The surface this binder covers on the phage gp6-like head-tail connector protein is mostly helical: a hydrophobic patch of leucines and methionine, bordered by serines, tyrosines and charged side chains, with loops along its edge. The binder is a 94-residue helical minibinder. All the structures and effects on binding described here are computed predictions, and none comes from a bench measurement.

Target sequence: MLEKIKMSLRIKHTALDDELIDMIAAAKKDLARVGIINITDEDTLIIQAVKLYCKWHLNYESDADRYKEAYTSMAQSLSMSGDYSV

Starting binder sequence: GLSPDEARRTAELIERAAERNGLSDDEQATVSALADVLFALADGKVPPAQRPSVNFFAHASKDDIKMLLKGMLGPFFADPDDLEEILAVVADPS

In silico complex, binder last:
């Protein structure tokens, strides 16, 4: 997961690795909070949701609101699905 | 959910829109992975790591699929018409 998030943020160094690890964990907890299960590092939809969460919280390219809306749409849709929630 | 034909058409439209938008390497990797999920639904060849995502596209309501694609693809396309073309396939052809 970490390397995929770093690629999405265009980060090529390790100076933020601990912060990004914590932020990835926070994203997974937020997905779990809305009832999403099967949160794996290899699921394409989960990976993209985590990327959007990180871009939102880092204000990536000064566009945090767009990434928040995108994340919320994905999380809401997954939470309504019987294949990702109970 | 999407029929095999709908999944294949959606994947093709997503790939064409990606070509028009000059995506970053990261964005292109996401599009390619999403298209592979939709093609897996169409072909019935489901990788174990993608089983929940293939099942989502096979079983979720069309409204939920639209909401997911809006969230997932919305940041990739500067022209909103590219996204709406993809969503029209999901929404209408049932």
């Amino acid at each position: 997961m970490l390397e995929k998030i770093k690629m999405s943020l265009r980060i090529k160094h390790t100076a933020l690795d601990d912060e990004l690890i914590d932020m990835i964990a926070a994203a997974k907890k937020d997905l779990a909070r809305v009832g999403i299960i099967n949160i794996t590092d290899e699921d394409t939809l989960i990976i993209q949701a985590v990327k959007l969460y990180c871009k939102w919280h880092l204000n990536y390219e000064s566009d945090a609101d767009r990434y928040k809306e995108a994340y919320t749409s994905m999380a809401q849709s997954l939470s309504m699905s019987g294949d990702y929630s109970v | 959910g999407l029929s095999p034909d709908e999944a294949r058409r959606t994947a093709e439209l997503i790939e064409r829109a990606a070509e028009r938008n000059g995506l970053s390497d990261d964005e292109q990797a996401t599009v390619s992975a999403l298209a592979d999920v939709l093609f897996a639904l169409a072909d019935g060849k489901v990788p174990p790591a993608q089983r929940p995502s293939v099942n989502f596209f096979a079983h979720a309501s069309k409204d939920d699929i639209k909401m997911l694609l809006k969230g997932m693809l919305g940041p990739f396309f500067a022209d909103p018409d590219d996204l709406e073309e993809i969503l029209a396939v999901v929404a209408d052809p049932s």

In the starting model, binder helix 4 lays Leu68 and Met72 against the patch around target Leu45 and Met74. Helix 3 covers the loop carrying target Asp83 and Tyr84, while helix 2 makes polar contacts with target Ser8, Gln48 and Lys51. Mutations are always in the binder. Each variant is built on and compared with the baseline, meaning the best design so far.

The first variant combines L34I, L68E and P75V. Binder Leu34 grazes target Thr44, Leu68 sits among target Leu45, Met74, Ser77 and Leu78, and Pro75 rests on target Tyr67 and Ala70. It scores below the baseline. The new glutamate keeps the leucine's neighbors and hydrogen-bonds to target Ser77, but placing a charge in such greasy surroundings probably costs more than that bond returns.

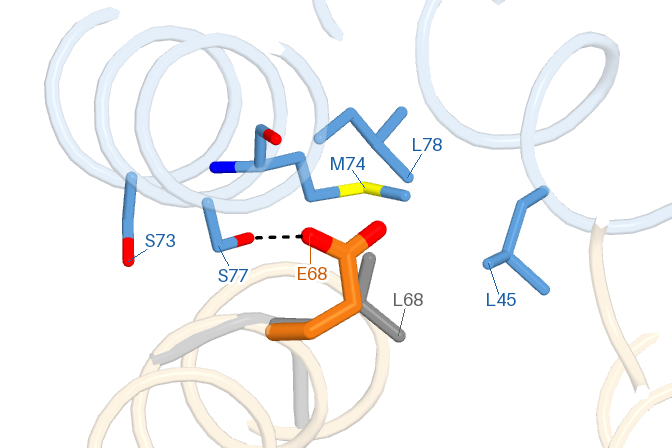
L68E, with the old side chain in gray, the new one in orange, and target residues including Leu45, Met74, Ser77 and Leu78 in blue. These views use one predicted model apiece and draw its polar contacts as dashes; a bond that most other predictions lack is treated as absent in the text.

Next come V37I, M67K and L68A. Binder Val37 only just reaches target Thr44, Met67 lies along target Ser73, Gln76 and Ser77, and Leu68 covers the hydrophobic patch. This variant scores far below the baseline. Isoleucine sits more firmly on Thr44, but lysine makes only a backbone hydrogen bond to Ser73 and alanine hardly reaches the target. Lost helix 4 packing is the likely cause.

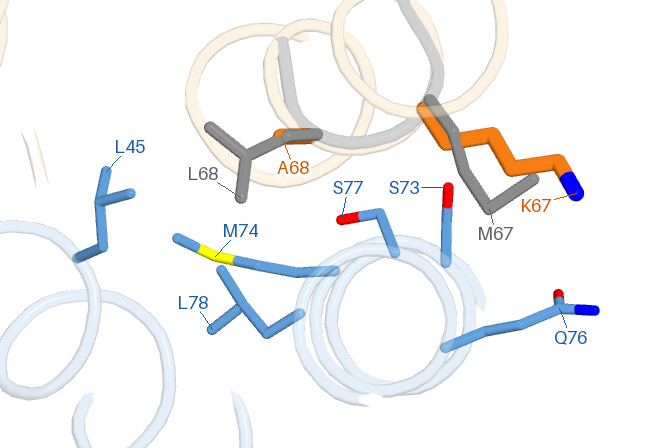
M67K and L68A beside target Leu45, Ser73, Met74, Gln76, Ser77 and Leu78.

S24Q, N55H and F76Q alter the rim, where binder Asn55 leans on target Asp83, and binder Ser24 and Phe76 brush target Arg10 and Gln48, respectively. The result scores below the baseline. The new histidine hydrogen-bonds to Asp83 while binder His59 stops doing so, which suggests a trade with little net benefit. Binder Thr30 also loses its bond to Gln48.

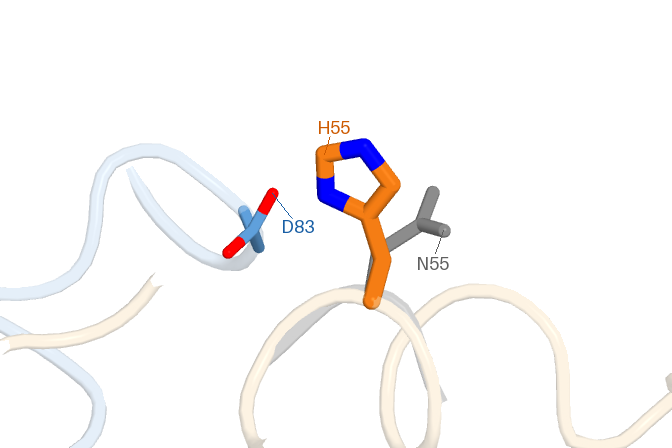
N55H next to target Asp83.

F57L, L68V and P75N replace binder Phe57, which touches target Leu45, along with Leu68 on the patch and Pro75 on target Tyr67 and Ala70. Together they score below the baseline. The leucine at 57 has no steady contact, valine reaches only target Met74, and asparagine shifts to target Arg66. The smaller hydrophobic side chains seem to leave the patch underfilled.

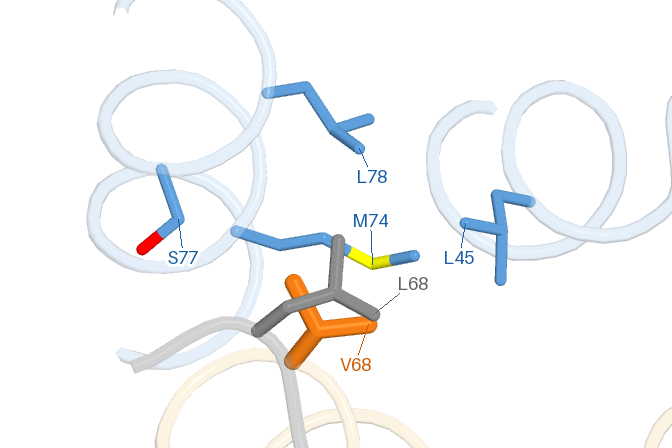
L68V among target Leu45, Met74, Ser77 and Leu78.

Another variant carries Q50L, S53V and G71F. Binder Gln50 hydrogen-bonds to target Thr44 and the Glu42 backbone, binder Ser53 contacts target Leu45 and Tyr84, and binder Gly71 skims target Leu52, Ala70, Ser73 and Met74. It scores far below the baseline, and the binder cannot be placed reliably, so there are no new contacts to read. A phenyl ring may not fit where glycine was, though losing the glutamine's bonds could matter too.

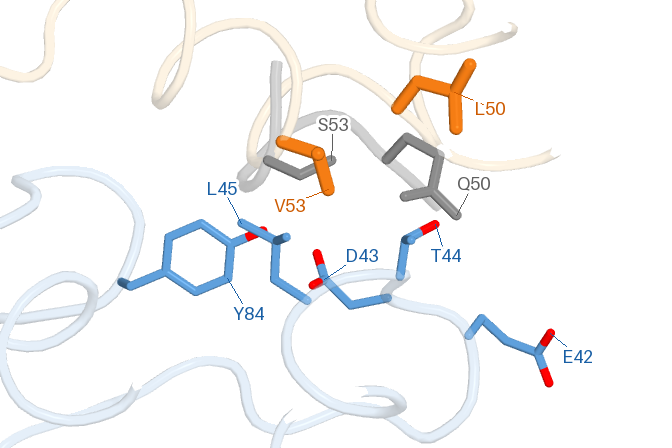
S53V and Q50L with target Glu42, Asp43, Thr44, Leu45 and Tyr84.

D26R, F56A and I65K touch three helices. Binder Asp26 hydrogen-bonds to target Ser8 and forms a salt bridge with target Lys51, binder Phe56 lies against target Ser81 and Tyr84, and binder Ile65 grazes target Ser77. This set scores far below the baseline, again without a trustworthy docked arrangement. Charge repulsion near Lys51 and removal of the aromatic ring are both plausible causes.

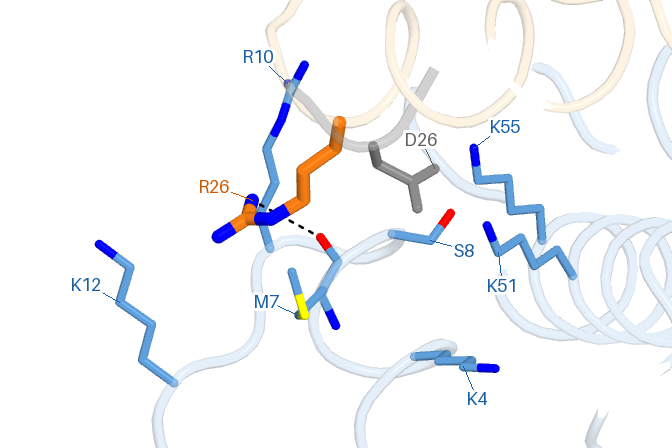
D26R with target residues including Lys4, Ser8, Arg10, Lys51 and Lys55.

D26E and L68T change the aspartate paired with target Ser8 and Lys51, and the leucine on the patch. The pair scores below the baseline. Glutamate keeps the salt bridge but drops the Ser8 hydrogen bond, while threonine bonds to target Ser77 and loses touch with target Met74 and Leu78. Either a poorer fit for the acid or thinner hydrophobic coverage could be responsible.

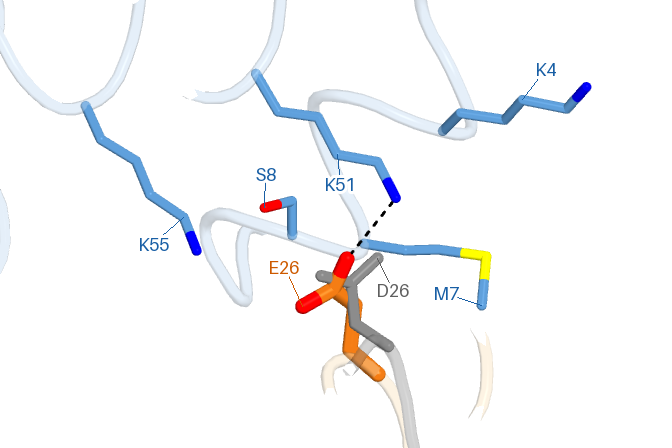
D26E near target Lys4, Met7, Ser8, Lys51 and Lys55.

Now take V37I, P52R and G74S. Binder Val37 brushes target Thr44, binder Pro52 rests against target Asn38 and Tyr84, and binder Gly74 has no steady partner. The variant scores far above the baseline, and all three mutations carry forward. The arginine forms a salt bridge with target Asp43, hydrogen-bonds to the backbone of target Ile37 and Asn38, and lies against target Asp83 and Tyr84. The new isoleucine settles onto Thr44, and the serine's backbone bonds to target Arg66. Arginine's reach into these acidic loops looks like the main gain, although it is not tested alone.

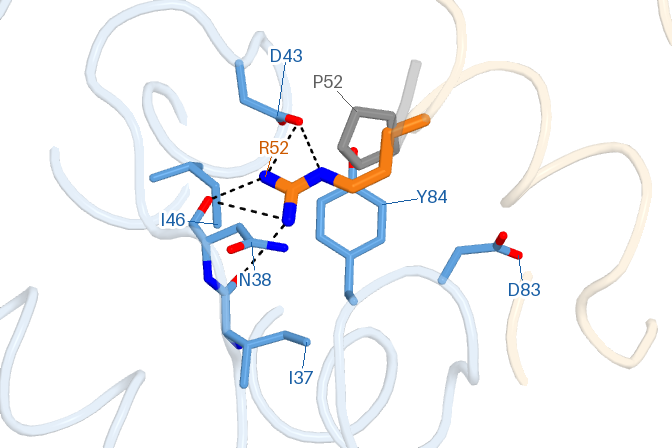
P52R among target Ile37, Asn38, Asp43, Asp83 and Tyr84.

On this new baseline come T30D, M67R and L68H. Binder Thr30 hydrogen-bonds to target Gln48, Met67 runs along target Ser73, Gln76 and Ser77, and Leu68 occupies the patch. The combination scores far below the baseline. The new aspartate takes up a salt bridge with target Lys51 as binder Asp26 loses it. Histidine still contacts the patch, but its polar ring is probably a poor substitute for leucine.

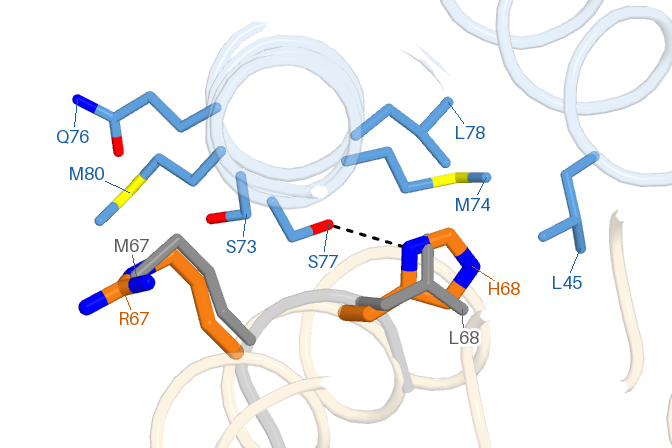
L68H and M67R facing target residues including Leu45, Met74, Gln76, Ser77 and Leu78.

T30D and M67R are then tried as a pair, replacing the same threonine on target Gln48 and methionine along target Ser73, Gln76 and Ser77. This variant scores below the baseline, though by less, which points to L68H as an added liability in the previous one. Arginine hydrogen-bonds to Ser77 and aspartate pairs with target Lys51, but binder Asp26 loses its bond to target Ser8. A second acid may disturb the first.

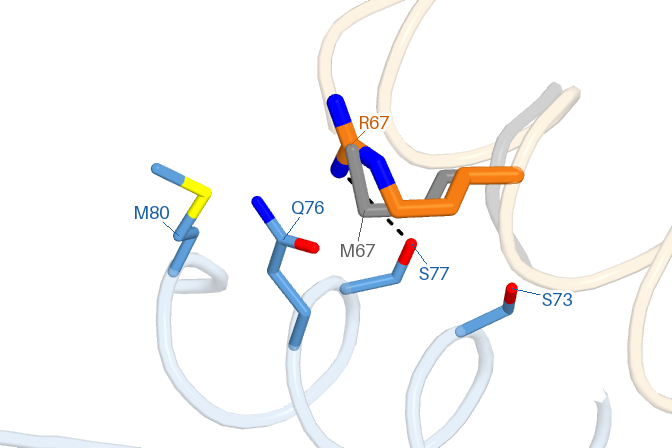
M67R alongside target Ser73, Gln76, Ser77 and Met80.

T30W and P75Y put aromatic rings in place of binder Thr30, on target Gln48, and binder Pro75, which contacts target Arg66, Tyr67 and Ala70. They score far below the baseline. Tryptophan spreads over target Thr44, Leu45 and Gln48 without the threonine's hydrogen bond, and tyrosine leaves Tyr67 and Ala70 to bond with target Glu69. Binder Met72 comes off Leu45, so the extra bulk may disrupt the central packing.

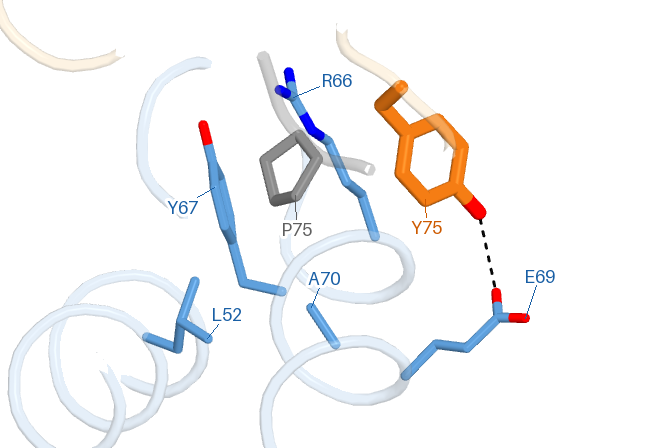
P75Y with target Leu52, Arg66, Tyr67, Glu69 and Ala70.

R52K and F56W change the arginine bridging to target Asp43 and the phenylalanine that now touches target Leu45, Leu78, Ser81 and Tyr84. This pairing scores far below the baseline. Lysine loses the salt bridge and the bond to the target's Ile37 backbone, while tryptophan gains a bond to Ser81 but leaves Leu45. Positive charge alone probably cannot replace arginine's broad, flat array of hydrogen-bond donors, though the larger ring may share the blame.

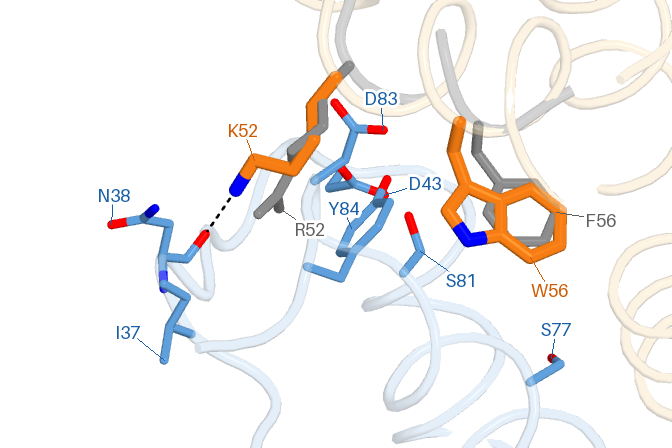
R52K and F56W with target residues including Asn38, Asp43, Ser81 and Tyr84.

E6Q and M67R involve binder Glu6, which has no steady target contact, and binder Met67, on target Ser73, Gln76 and Ser77. The variant scores above the baseline, so both mutations are kept. Glutamine stays clear of the target, while arginine keeps contact with Ser73 and Gln76 and hydrogen-bonds to Ser77. A long chain with a polar tip plausibly suits this rim. That casts suspicion on T30D in the earlier pair, although a contribution from E6Q cannot be excluded.

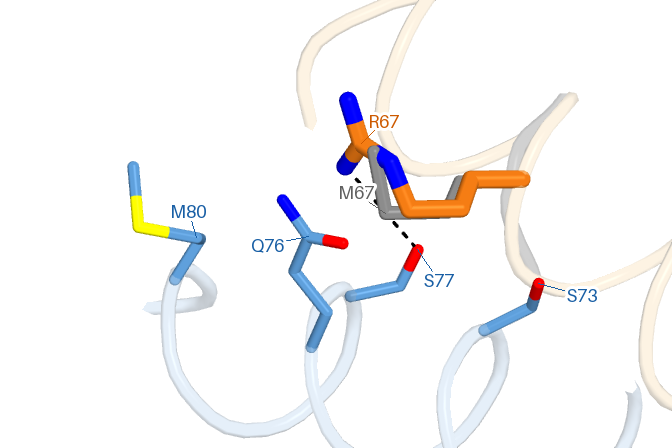
M67R against target Ser73, Gln76, Ser77 and Met80.

D64S and G71Q follow. Binder Asp64 touches target Ser77 and bonds to it through the backbone, and binder Gly71 lies close to the target helix bearing Ala70 and Ser73. The result scores far below the baseline. Serine hardly reaches Ser77, and glutamine presses against Ala70 and Ser73. As with phenylalanine earlier, a side chain at binder position 71 may wedge the helices apart.

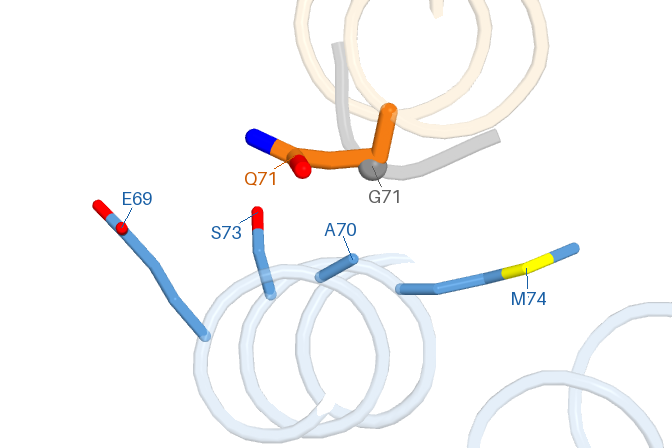
G71Q opposite target Glu69, Ala70, Ser73 and Met74.

With I37E and S53D, acids replace binder Ile37, on target Thr44, and binder Ser53, on target Leu45. This one scores far below the baseline. Glutamate hydrogen-bonds to Thr44, but aspartate finds no steady partner, and binder Arg52 loses its bonds to the backbone of target Ile37 and Asn38. Extra negative charge near target Asp43 probably unsettles this region.

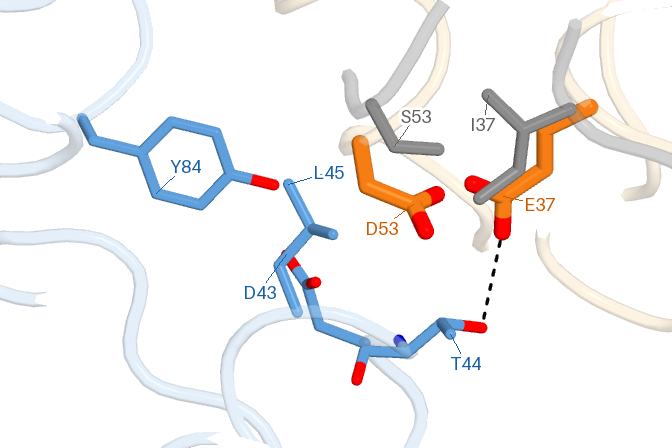
S53D and I37E near target Asp43, Thr44, Leu45 and Tyr84.

D26N and S74Q change the aspartate held by target Ser8 and Lys51, and a serine now only lightly touching target Arg66 and Ala70. The pair scores far below the baseline. Asparagine stays against Ser8 but makes neither the hydrogen bond nor the salt bridge, and glutamine leans on Arg66. Losing the charge pair is the likeliest explanation, though binder Arg67 also loses its bond to target Ser77.

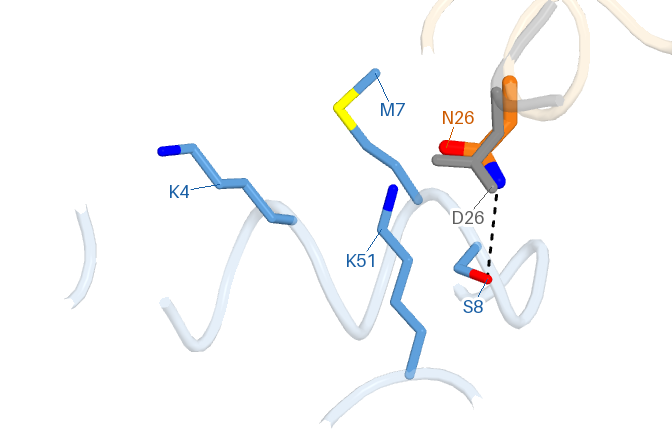
D26N beside target Lys4, Met7, Ser8 and Lys51.

Consider T10V, S24D and P75V. Binder Thr10 makes no steady contact, binder Ser24 brushes target Arg10, and binder Pro75 sits on target Tyr67 and Ala70. The variant scores about level with the baseline and is not adopted. Aspartate forms a salt bridge with Arg10, and valine touches target Leu52, Arg66 and Tyr67. A salt bridge at the edge may be worth little, and valine seems a fair stand-in for proline.

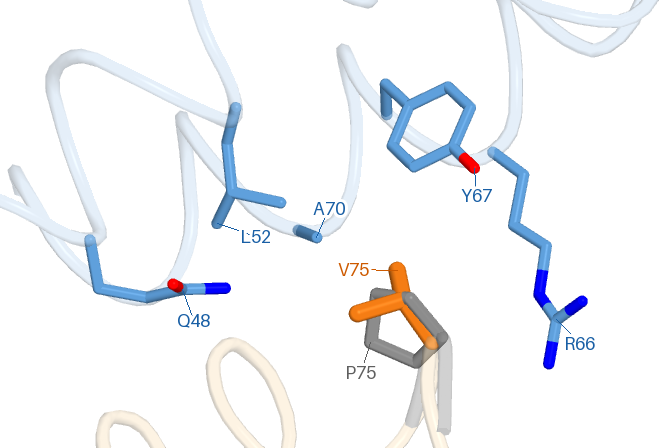
P75V among target Gln48, Leu52, Arg66, Tyr67 and Ala70.

D25P, R67M and P75V replace binder Asp25, which has no steady partner, the arginine bonded to target Ser77, and the proline on target Tyr67 and Ala70. This set scores roughly the same as the baseline, which stays. Methionine resumes its old contacts along target Ser73, Gln76 and Ser77, and valine meets target Leu52 and Tyr67. Any advantage of arginine is therefore probably modest, or offset here by the other mutations.

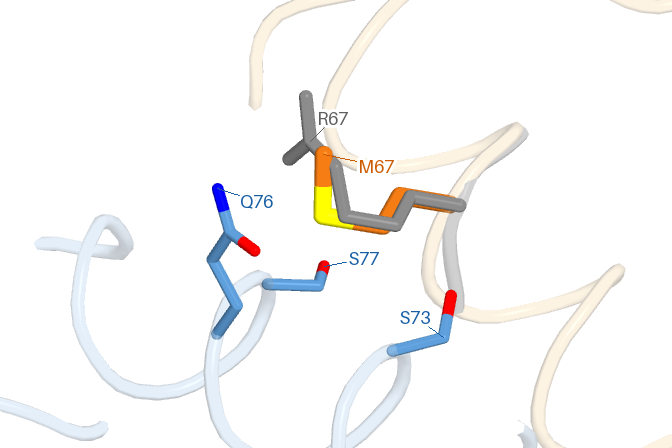
R67M along target Ser73, Gln76 and Ser77.

S24T, R52K and P75E alter the serine near target Arg10, the arginine tied to target Asp43 and nearby loop backbone, and the proline on target Tyr67 and Ala70. They score below the baseline. Threonine still only brushes Arg10, and glutamate pairs with target Lys55 and bonds to Tyr67. Lysine keeps some backbone bonds but again misses Asp43, a loss that may outweigh the new polar contacts.

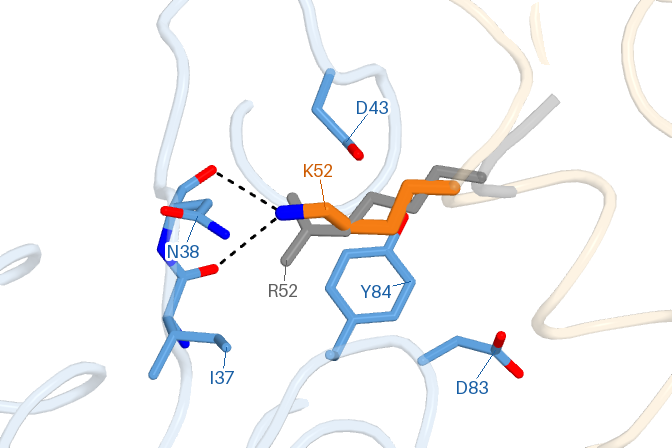
R52K with target Ile37, Asn38, Asp43, Asp83 and Tyr84.

The best design overall carries E6Q, V37I, P52R, M67R and G74S. It scores far above the starting design, and its interface is predicted with confidence.

Final binder sequence: GLSPDQARRTAELIERAAERNGLSDDEQATVSALADILFALADGKVPPAQRRSVNFFAHASKDDIKRLLKGMLSPFFADPDDLEEILAVVADPS

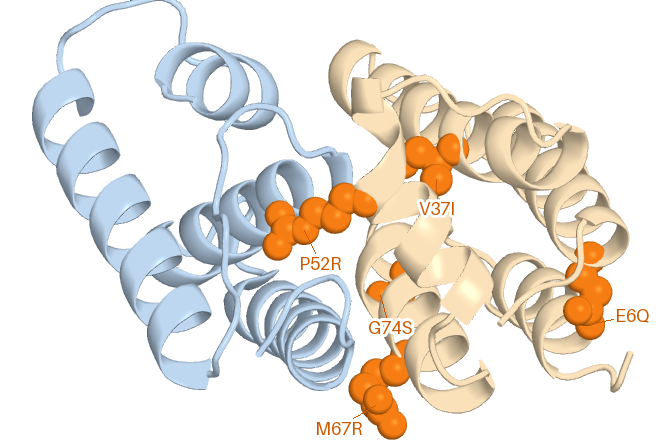
The whole final complex, with the target in pale blue, the binder in pale orange, and side chains that differ from the start as orange spheres.

Against this target, the predictions favor a hydrophobic center with well-matched charges on either side, bearing in mind that the mutations were scored in groups. The center is binder Leu68, supported by Met72 and Phe56, covering target Leu45, Met74, Leu78 and Tyr84. On one side, the models prefer arginine at binder position 52, reaching target Asp43 and the loop backbone. On the other, they prefer aspartate at binder position 26, engaging both Ser8 and Lys51 of the target.

Around these, the favored binder has threonine at 30, isoleucine at 37, serine at 53, aspartate at 64, arginine or methionine at 67, glycine at 71, and a compact nonpolar residue such as proline or valine at 75. For predicted binding, the changes to avoid are a smaller or more polar residue at 68, lysine at 52, loss of the negative charge at 26, added bulk at 30, 71 or 75, and new acids at 30, 37 or 53.